# Mutating a minibinder against a bacterial flavin reductase-like protein

The starting design was a 78-residue helical minibinder, modelled with its first and third helices and a loop lying against a bacterial flavin reductase-like domain-containing protein. All structures and binding outcomes here came from computational prediction, with nothing measured at the bench.

Target sequence: MNKITAEELNENPFKLIDKDWMLITAEKEGRTNMMTASWGGLGILWGKKVATIYIRRSRFTKGFVDDGDSFSLCVLGEEYRKQLSYCGTASGRNEDKIAASGLTVEHSDFESDGNNFSVPYFAESRLVLVCKKLYAQEMKPECFTKYGKDIPSKMYADDDWHTIYVAEIEQVLVK

Starting binder: MDYNKMNAEELGLAFLEWRMKNMAYKISEAGHPTDEEKAEWMKVFVKAEGVDPALAEAALKEAQAMMEELRSKGRKKR

The two are predicted to dock like this:
């Protein structure tokens, strides 16, 4: 895969995220795990190119993202739609989702702030965003404003709140 | 998206994608959706999107088979 700058992305984020989906991919204690995400964001915050992701309390991948300083967002081609559906509904707690999906783990390296990072991603990806976490906050019910007041009861009745992560995009890998 | 023009395999996959976008699912102690859960989700999909009920059984079988094929690979490894 080749590196490009984030400004060279030629993707509509509404299609990329909502239609193409992404695998949130992270490593903990030498193990890589992932989950499919159809919610997220790309933008600018604090003068940095950032990705936004959302992870429910209950997802096994949350422990992986929380444990480390980095993760990747992997976008696959259309031939992987079954794998994307599978990775969004099965838990890596109970099975080896990498073996099940037939995906190949690789690592991308970068240096930032005097530290070396090695970030897992999937070789089969057509696009990879290599991310360094900057901010994490669990959603709070009191933060919903007038037009969002019904979201807590519709989406979070079981207390399975999302945590919002904002991460700097350190590398963009394309085929 | 015209679900009523899809073959069973296409519709099975479209159903699984629709479920991910439109239905909450908390992964159970089993670690994955059961065939019974998928059957119930198919009923919701058929009603919500106006899918021809005659197409639903074959599409559900395709969706169940797709997921079991992947899961079997995950059980063979480690």
């Amino acid at each position: 895969m080749n590196k490009i700058t984030a400004e060279e992305l030629n993707e509509n984020p509404f299609k990329l995220i909502d239609k193409d989906w992404m695998l949130i991919t992270a490593e903990k204690e030498g193990r890589t795990n992932m989950m499919t995400a159809s919610w997220g964001g790309l933008g600018i915050l604090w003068g940095k190119k950032v990705a936004t992701i959302y992870i429910r309390r209950s997802r096994f991948t949350k422990g992986f993202v929380d444990d480390g300083d980095s993760f990747s967002l992997c976008v696959l081609g259309e031939e992987y739609r079954k794998q994307l559906s599978y990775c969004g509904t099965a838990s890596g707690r109970n099975e080896d989702k990498i073996a099940a999906s037939g995906l190949t783990v690789e690592h991308s390296d970068f240096e930032s702030d005097g530290n070396n990072f090695s970030v897992p991603y999937f070789a089969e990806s057509r696009l990879v965003l290599v991310c360094k976490k900057l901010y994490a906050q669990e959603m709070k019910p009191e933060c919903f404003t007038k037009y969002g007041k019904d979201i807590p009861s519709k989406m979070y009745a079981d207390d399975d709140w999302h945590t919002i992560y904002v991460a700097e995009i350190e590398q963009v890998l394309v085929k | 998206m015209d679900y009523n023009k899809m073959n069973a395999e296409e519709l099975g996959l479209a159903f699984l994608e629709w479920r991910m976008k439109n239905m909450a699912y908390k992964i159970s102690e089993a670690g994955h959706p059961t065939d019974e859960e998928k059957a119930e989700w198919m009923k919701v999909f058929v009603k919500a999107e106006g899918v021809d009920p005659a197409l639903a059984e074959a599409a559900l079988k395709e969706a169940q088979a797709m997921m079991e094929e992947l899961r079997s690979k995950g059980r063979k490894k480690r």

On binder helix 1, E17, M20 and K21 gathered around target W21, with salt bridges from E17 to target R81 and K21 to target D18. The binder loop ran along target T89, A90 and S91, while M66, M67 and L70 of helix 3 covered the target helix around K82 and Y86. Each round mutated the best design so far, which I call the template.

## Round 1: M20->K + E29->M

Binder M20 rested against target W21, T36 and G88, whereas loop residue E29 only grazed target N94. With both mutations installed, the binder was predicted to be inferior, so the template stayed.

K20 kept target W21 and T36 but lost G88, and M29 just brushed target R59. A charged amine probably suits this largely nonpolar patch less than methionine does, though either mutation could have been responsible.

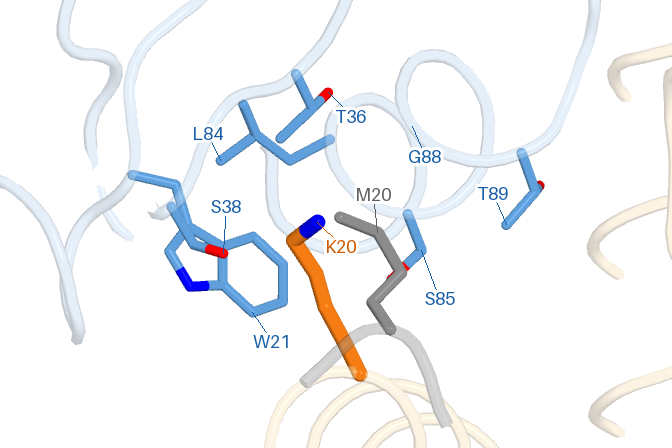
M20->K near target W21, T36 and G88, with the old side chain gray, the new one orange and target residues blue. These views use one predicted model apiece and draw its polar contacts as dashes; the description keeps to bonds found in a majority of the models.

## Round 2: K26->H + E40->K

In the binder loop, K26 formed a salt bridge with target D158 and touched D160. E40, on helix 2, had no lasting target contact. The double mutant ranked above the template in predicted binding and replaced it.

Neither new side chain held a steady contact. Nearby, binder Y25 met target R59 and H32 met target A90, while I27 left target T89 and R71 traded its salt bridge with target E95 for simple packing. The loop may have settled more comfortably, but neither mutation can be credited alone.

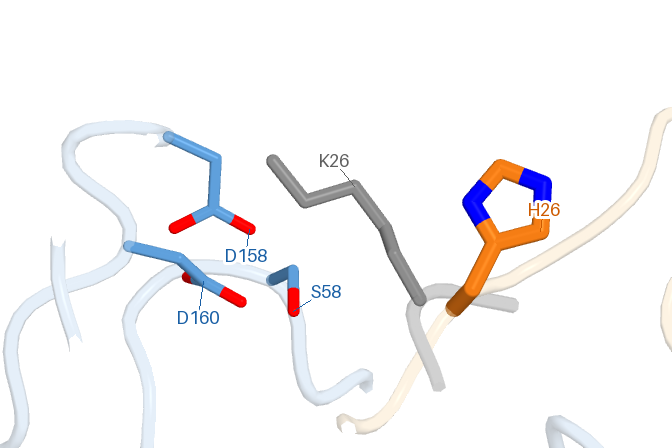
K26->H beside target S58, D158 and D160.

## Round 3: K21->A

Binder K21 lay against target W21 and made both a salt bridge and a backbone hydrogen bond to target D18, despite the like charge of target K19 nearby. Introducing alanine compromised the predicted affinity, and the mutation was dropped.

A21 only skimmed target S38. Lysine's long carbon chain and charged tip apparently did two useful jobs, covering the tryptophan and reaching the aspartate.

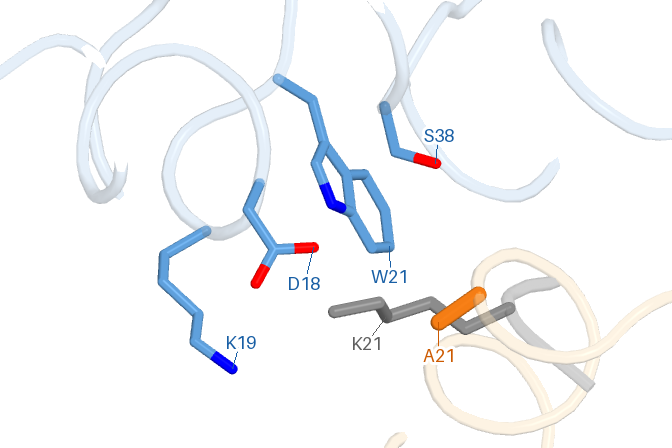
K21->A among target D18, K19, W21 and S38.

## Round 4: L16->I

L16, on binder helix 1, made only glancing contact with target S85. With isoleucine there, the model gave a far inferior binder, leaving the template unchanged.

I16 actually sat more closely against S85, although binder P33 lost target T89. The contacts hardly explain so large a drop. Perhaps this position depends on leucine's particular shape for the binder's own packing.

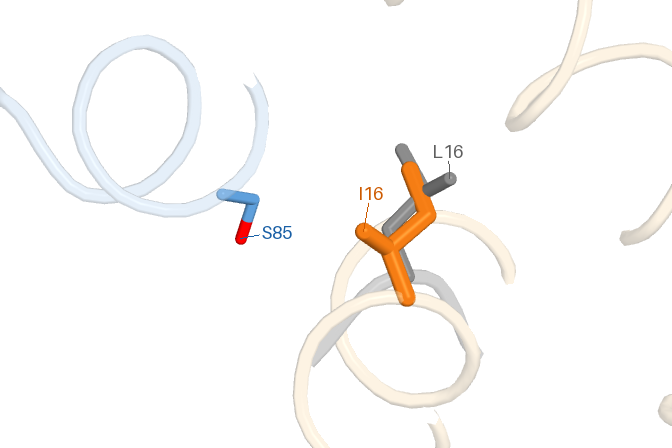
L16->I next to target S85.

## Round 5: M20->S + R78->L

Binder M20 spanned target W21, T36 and G88, while the terminal R78 had no stable partner. This pair ranked far below the template as a predicted binder and was discarded.

S20 retained only target W21, and L78 came to lie against target E95 and D96. As in round 1, a second mutation clouds the result, but both are consistent with position 20 needing a long, nonpolar side chain.

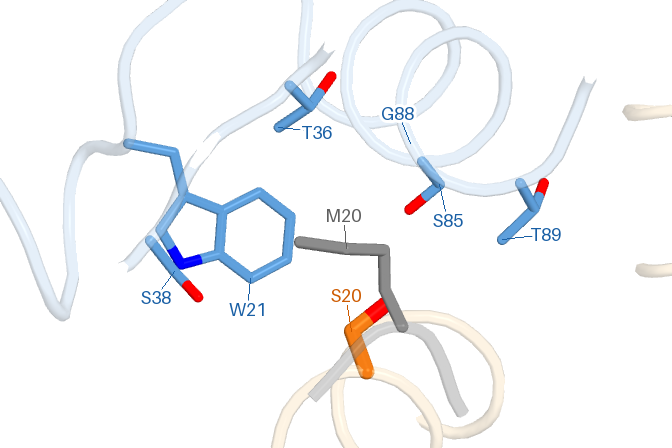
M20->S near target W21, T36 and G88.

## Round 6: L70->Q

L70, on binder helix 3, nestled among target K82, Q83 and Y86. Glutamine reduced the expected affinity sharply, so leucine stayed.

Q70 touched only Y86, and over on helix 1, binder L13 lost target R81 and K82. Leucine probably fitted the aromatic ring and the carbon stems of its polar neighbours, and losing that fit may have loosened both helices.

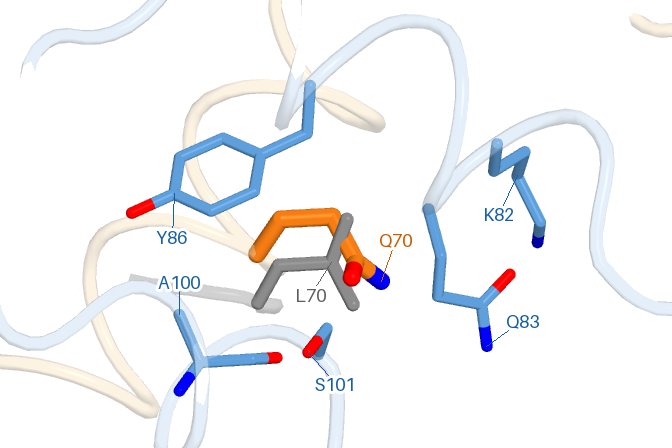
L70->Q facing target K82, Q83 and Y86.

## Round 7: P33->Y

Binder loop residue P33 leaned on target T89. With tyrosine installed, the binder was predicted to be much weaker and was not kept.

Y33 reached target Y86 as well as T89, but the pose shifted. Binder G31 lost its backbone hydrogen bond to target S91, and H32 left target A90. Proline's compact, rigid ring likely helped hold the loop in place.

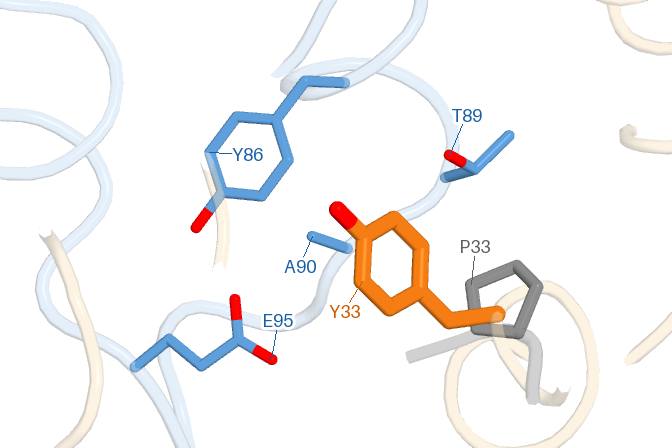
P33->Y near target Y86, T89 and A90.

## Round 8: K21->N

This round returned to binder K21, the partner of target D18 and W21. The asparagine variant fell below the template in predicted binding and was set aside.

N21 still touched W21 but made neither bond to D18. Taken with the alanine result, this suggests that reaching D18 with a positive charge mattered.

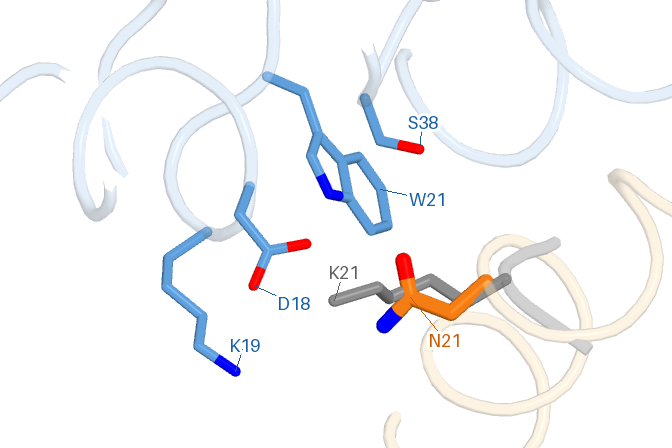
K21->N beside target D18, K19 and W21.

## Round 9: I27->L + P33->A

In the template's loop, I27 contacted target S91 and P33 contacted target T89. Together the mutations lowered the computed affinity, and neither was carried forward.

L27 moved to T89, while A33 had no persistent contact. Losing proline may again have unsettled the loop, but its effect cannot be separated from that of L27.

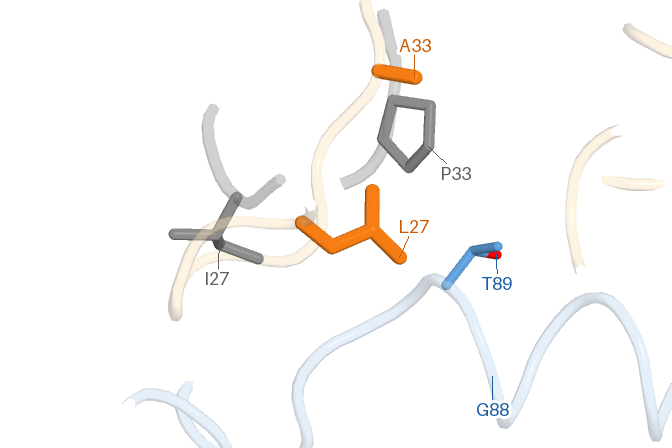
I27->L + P33->A near target G88 and T89, with the old binder overlaid on the new pose.

## Round 10: G31->S

Binder G31 was hydrogen bonded to target S91, backbone to backbone. Serine gave a poorer predicted binder, so the template held.

The bond disappeared and S31 merely grazed target N94. Binder H32 and P33 also lost target A90 and T89, although M20 and M23 gained contacts. Glycine probably allowed a backbone shape or close approach that a side chain obstructs.

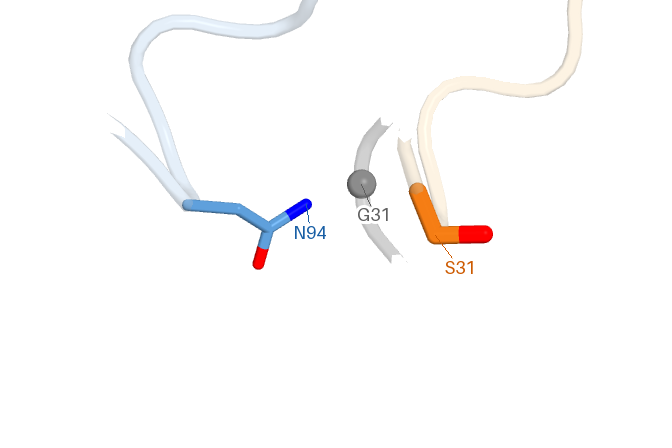
G31->S near target N94.

## Round 11: E17->P + L70->V

Binder E17 lay against target W21 and formed a salt bridge with R81, while L70 contacted target K82, Q83 and Y86. The combination ranked far below the template in predicted binding and was rejected.

The model could not place this binder reliably, so there were no new contacts to interpret. Proline could disrupt helix 1 and cannot form the salt bridge, and valine has less reach than leucine. Either might account for the drop.

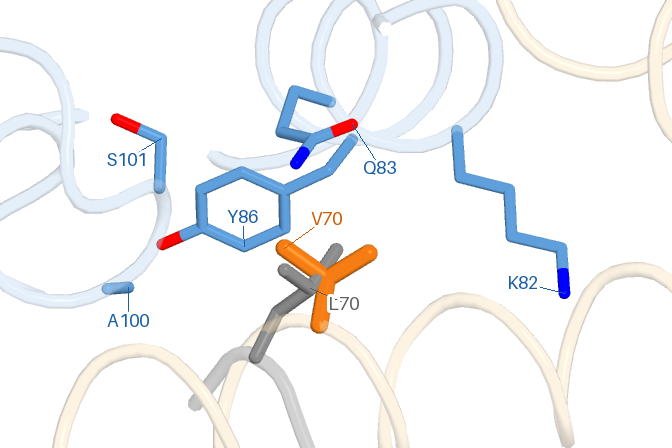
L70->V with target K82, Q83 and Y86.

## Round 12: P33->S + K73->V

Binder P33 sat on target T89, and K73 of helix 3 lightly brushed target A99 and A100. These mutations weakened the modelled affinity and were not retained.

S33 hydrogen bonded to the T89 backbone and V73 settled against A100. However, the pose shifted and binder G31 lost its bond to target S91. That echoed round 7 and again suggested a structural role for proline, although V73 may have contributed.

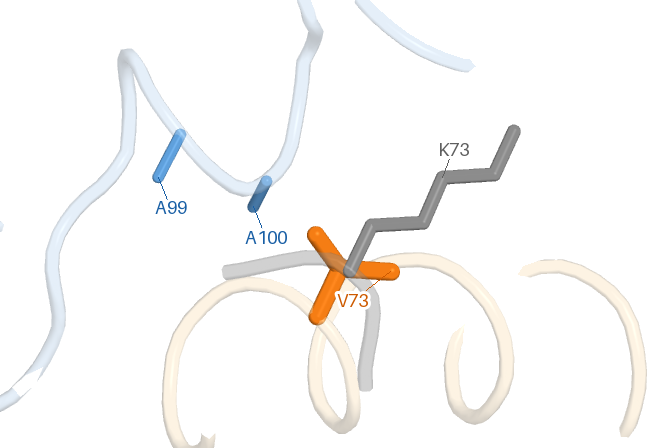
K73->V beside target A99 and A100.

## Round 13: Y25->G

Binder loop residue Y25 lay across target R56, S58 and R59. With glycine installed, the binder was predicted to be superior and became the template.

G25 made a backbone hydrogen bond to target R59. Binder M20 added target S85 and T89, and M23 also reached T89. Those packing gains had appeared in round 10 without an overall benefit, so the likelier explanation is that removing the ring let the loop backbone approach R59 while G31 kept its bond to target S91.

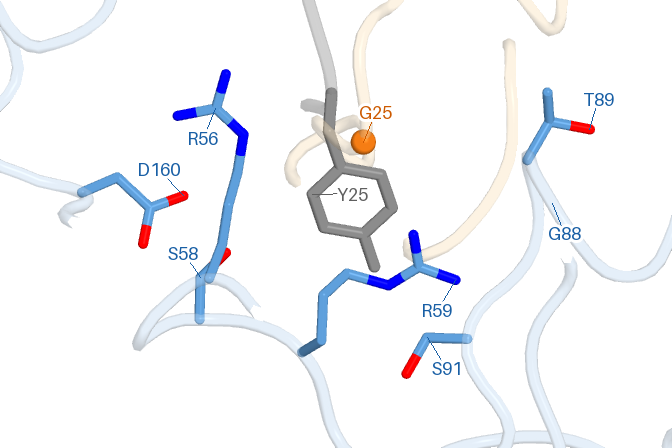
Y25->G near target R56, S58 and R59.

## Round 14: G31->S

Serine was tried again on the new template, where binder G31 still bonded to the backbone of target S91. This variant ranked far lower in predicted binding and was dropped.

S31 made only faint contact with target T89. Beyond the lost S91 bond, binder G25 switched its hydrogen bond from target R59 to R56, and I27 left target A90. The two glycines seemed to support the same loop arrangement.

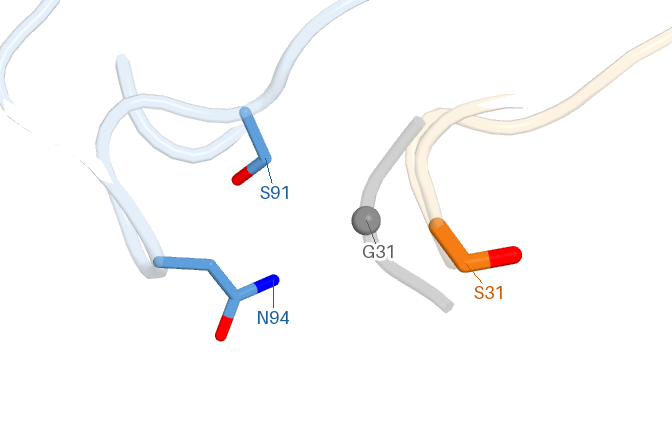
G31->S near target S91 and N94.

## Round 15: L16->F + G31->N

Binder L16 just reached target S85, and G31 supplied the backbone bond to target S91. The pair cut the predicted affinity severely, so the template remained.

F16 pressed against S85, but N31 had no steady contact. Binder M20 lost target S85 and T89, and new contacts from binder E29 to target R59, F60 and S91 evidently did not compensate. Both positions had already been sensitive to single mutations, so both may have contributed.

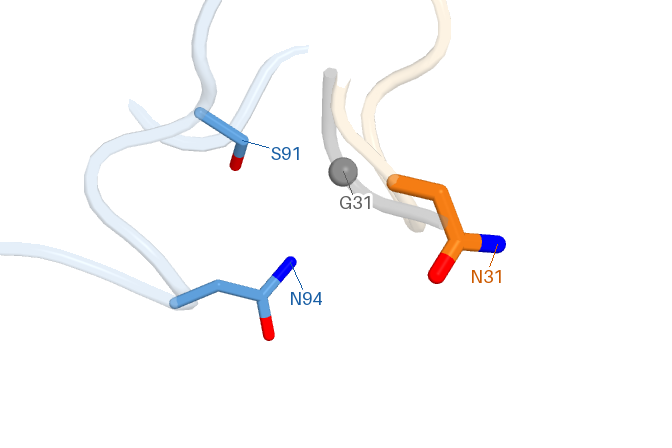
G31->N near target S91 and N94.

## The best design

The round 13 design was the best overall, carrying Y25->G + K26->H + E40->K. It was predicted to bind far better than the start, with a confidently modelled interface.

Final binder: MDYNKMNAEELGLAFLEWRMKNMAGHISEAGHPTDEEKAKWMKVFVKAEGVDPALAEAALKEAQAMMEELRSKGRKKR

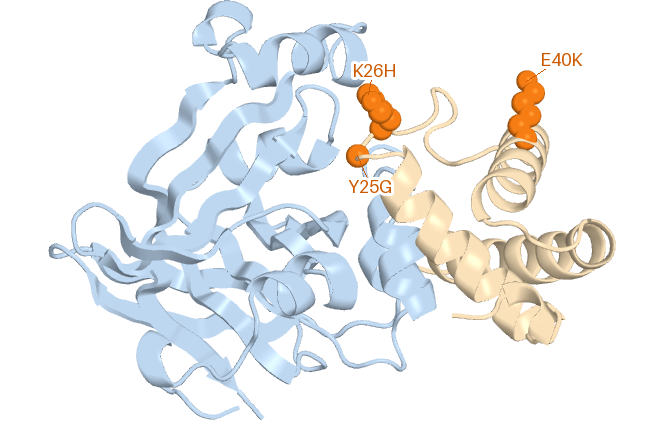
The whole final complex, with the target pale blue, the binder pale orange and side chains that differ from the start as orange spheres.

## What this target wants

The predictions favored long side chains on binder helix 1: nonpolar M20 across target W21, T36 and G88, and positively charged K21 reaching target D18. Acidic E17 paired with target R81, though it was never tested alone. Position 16 did best as leucine despite its minimal contact. On helix 3, the models preferred hydrophobic L70 against target K82, Q83 and Y86, supported by M66 and M67.

In the binder loop, the predictions favored backbone fit, with G25 bonding to target R59, G31 bonding to target S91 and P33 resting on target T89. H26 reached target R56 in the final model, and the original salt bridge to target D158 appeared dispensable.

The models argued against adding a side chain at binder position 31, replacing P33, shortening K21, or putting polar residues at 20 or 70. Extra local contacts often accompanied weaker predicted binding, so they seemed worth having only when the helices and loop stayed seated.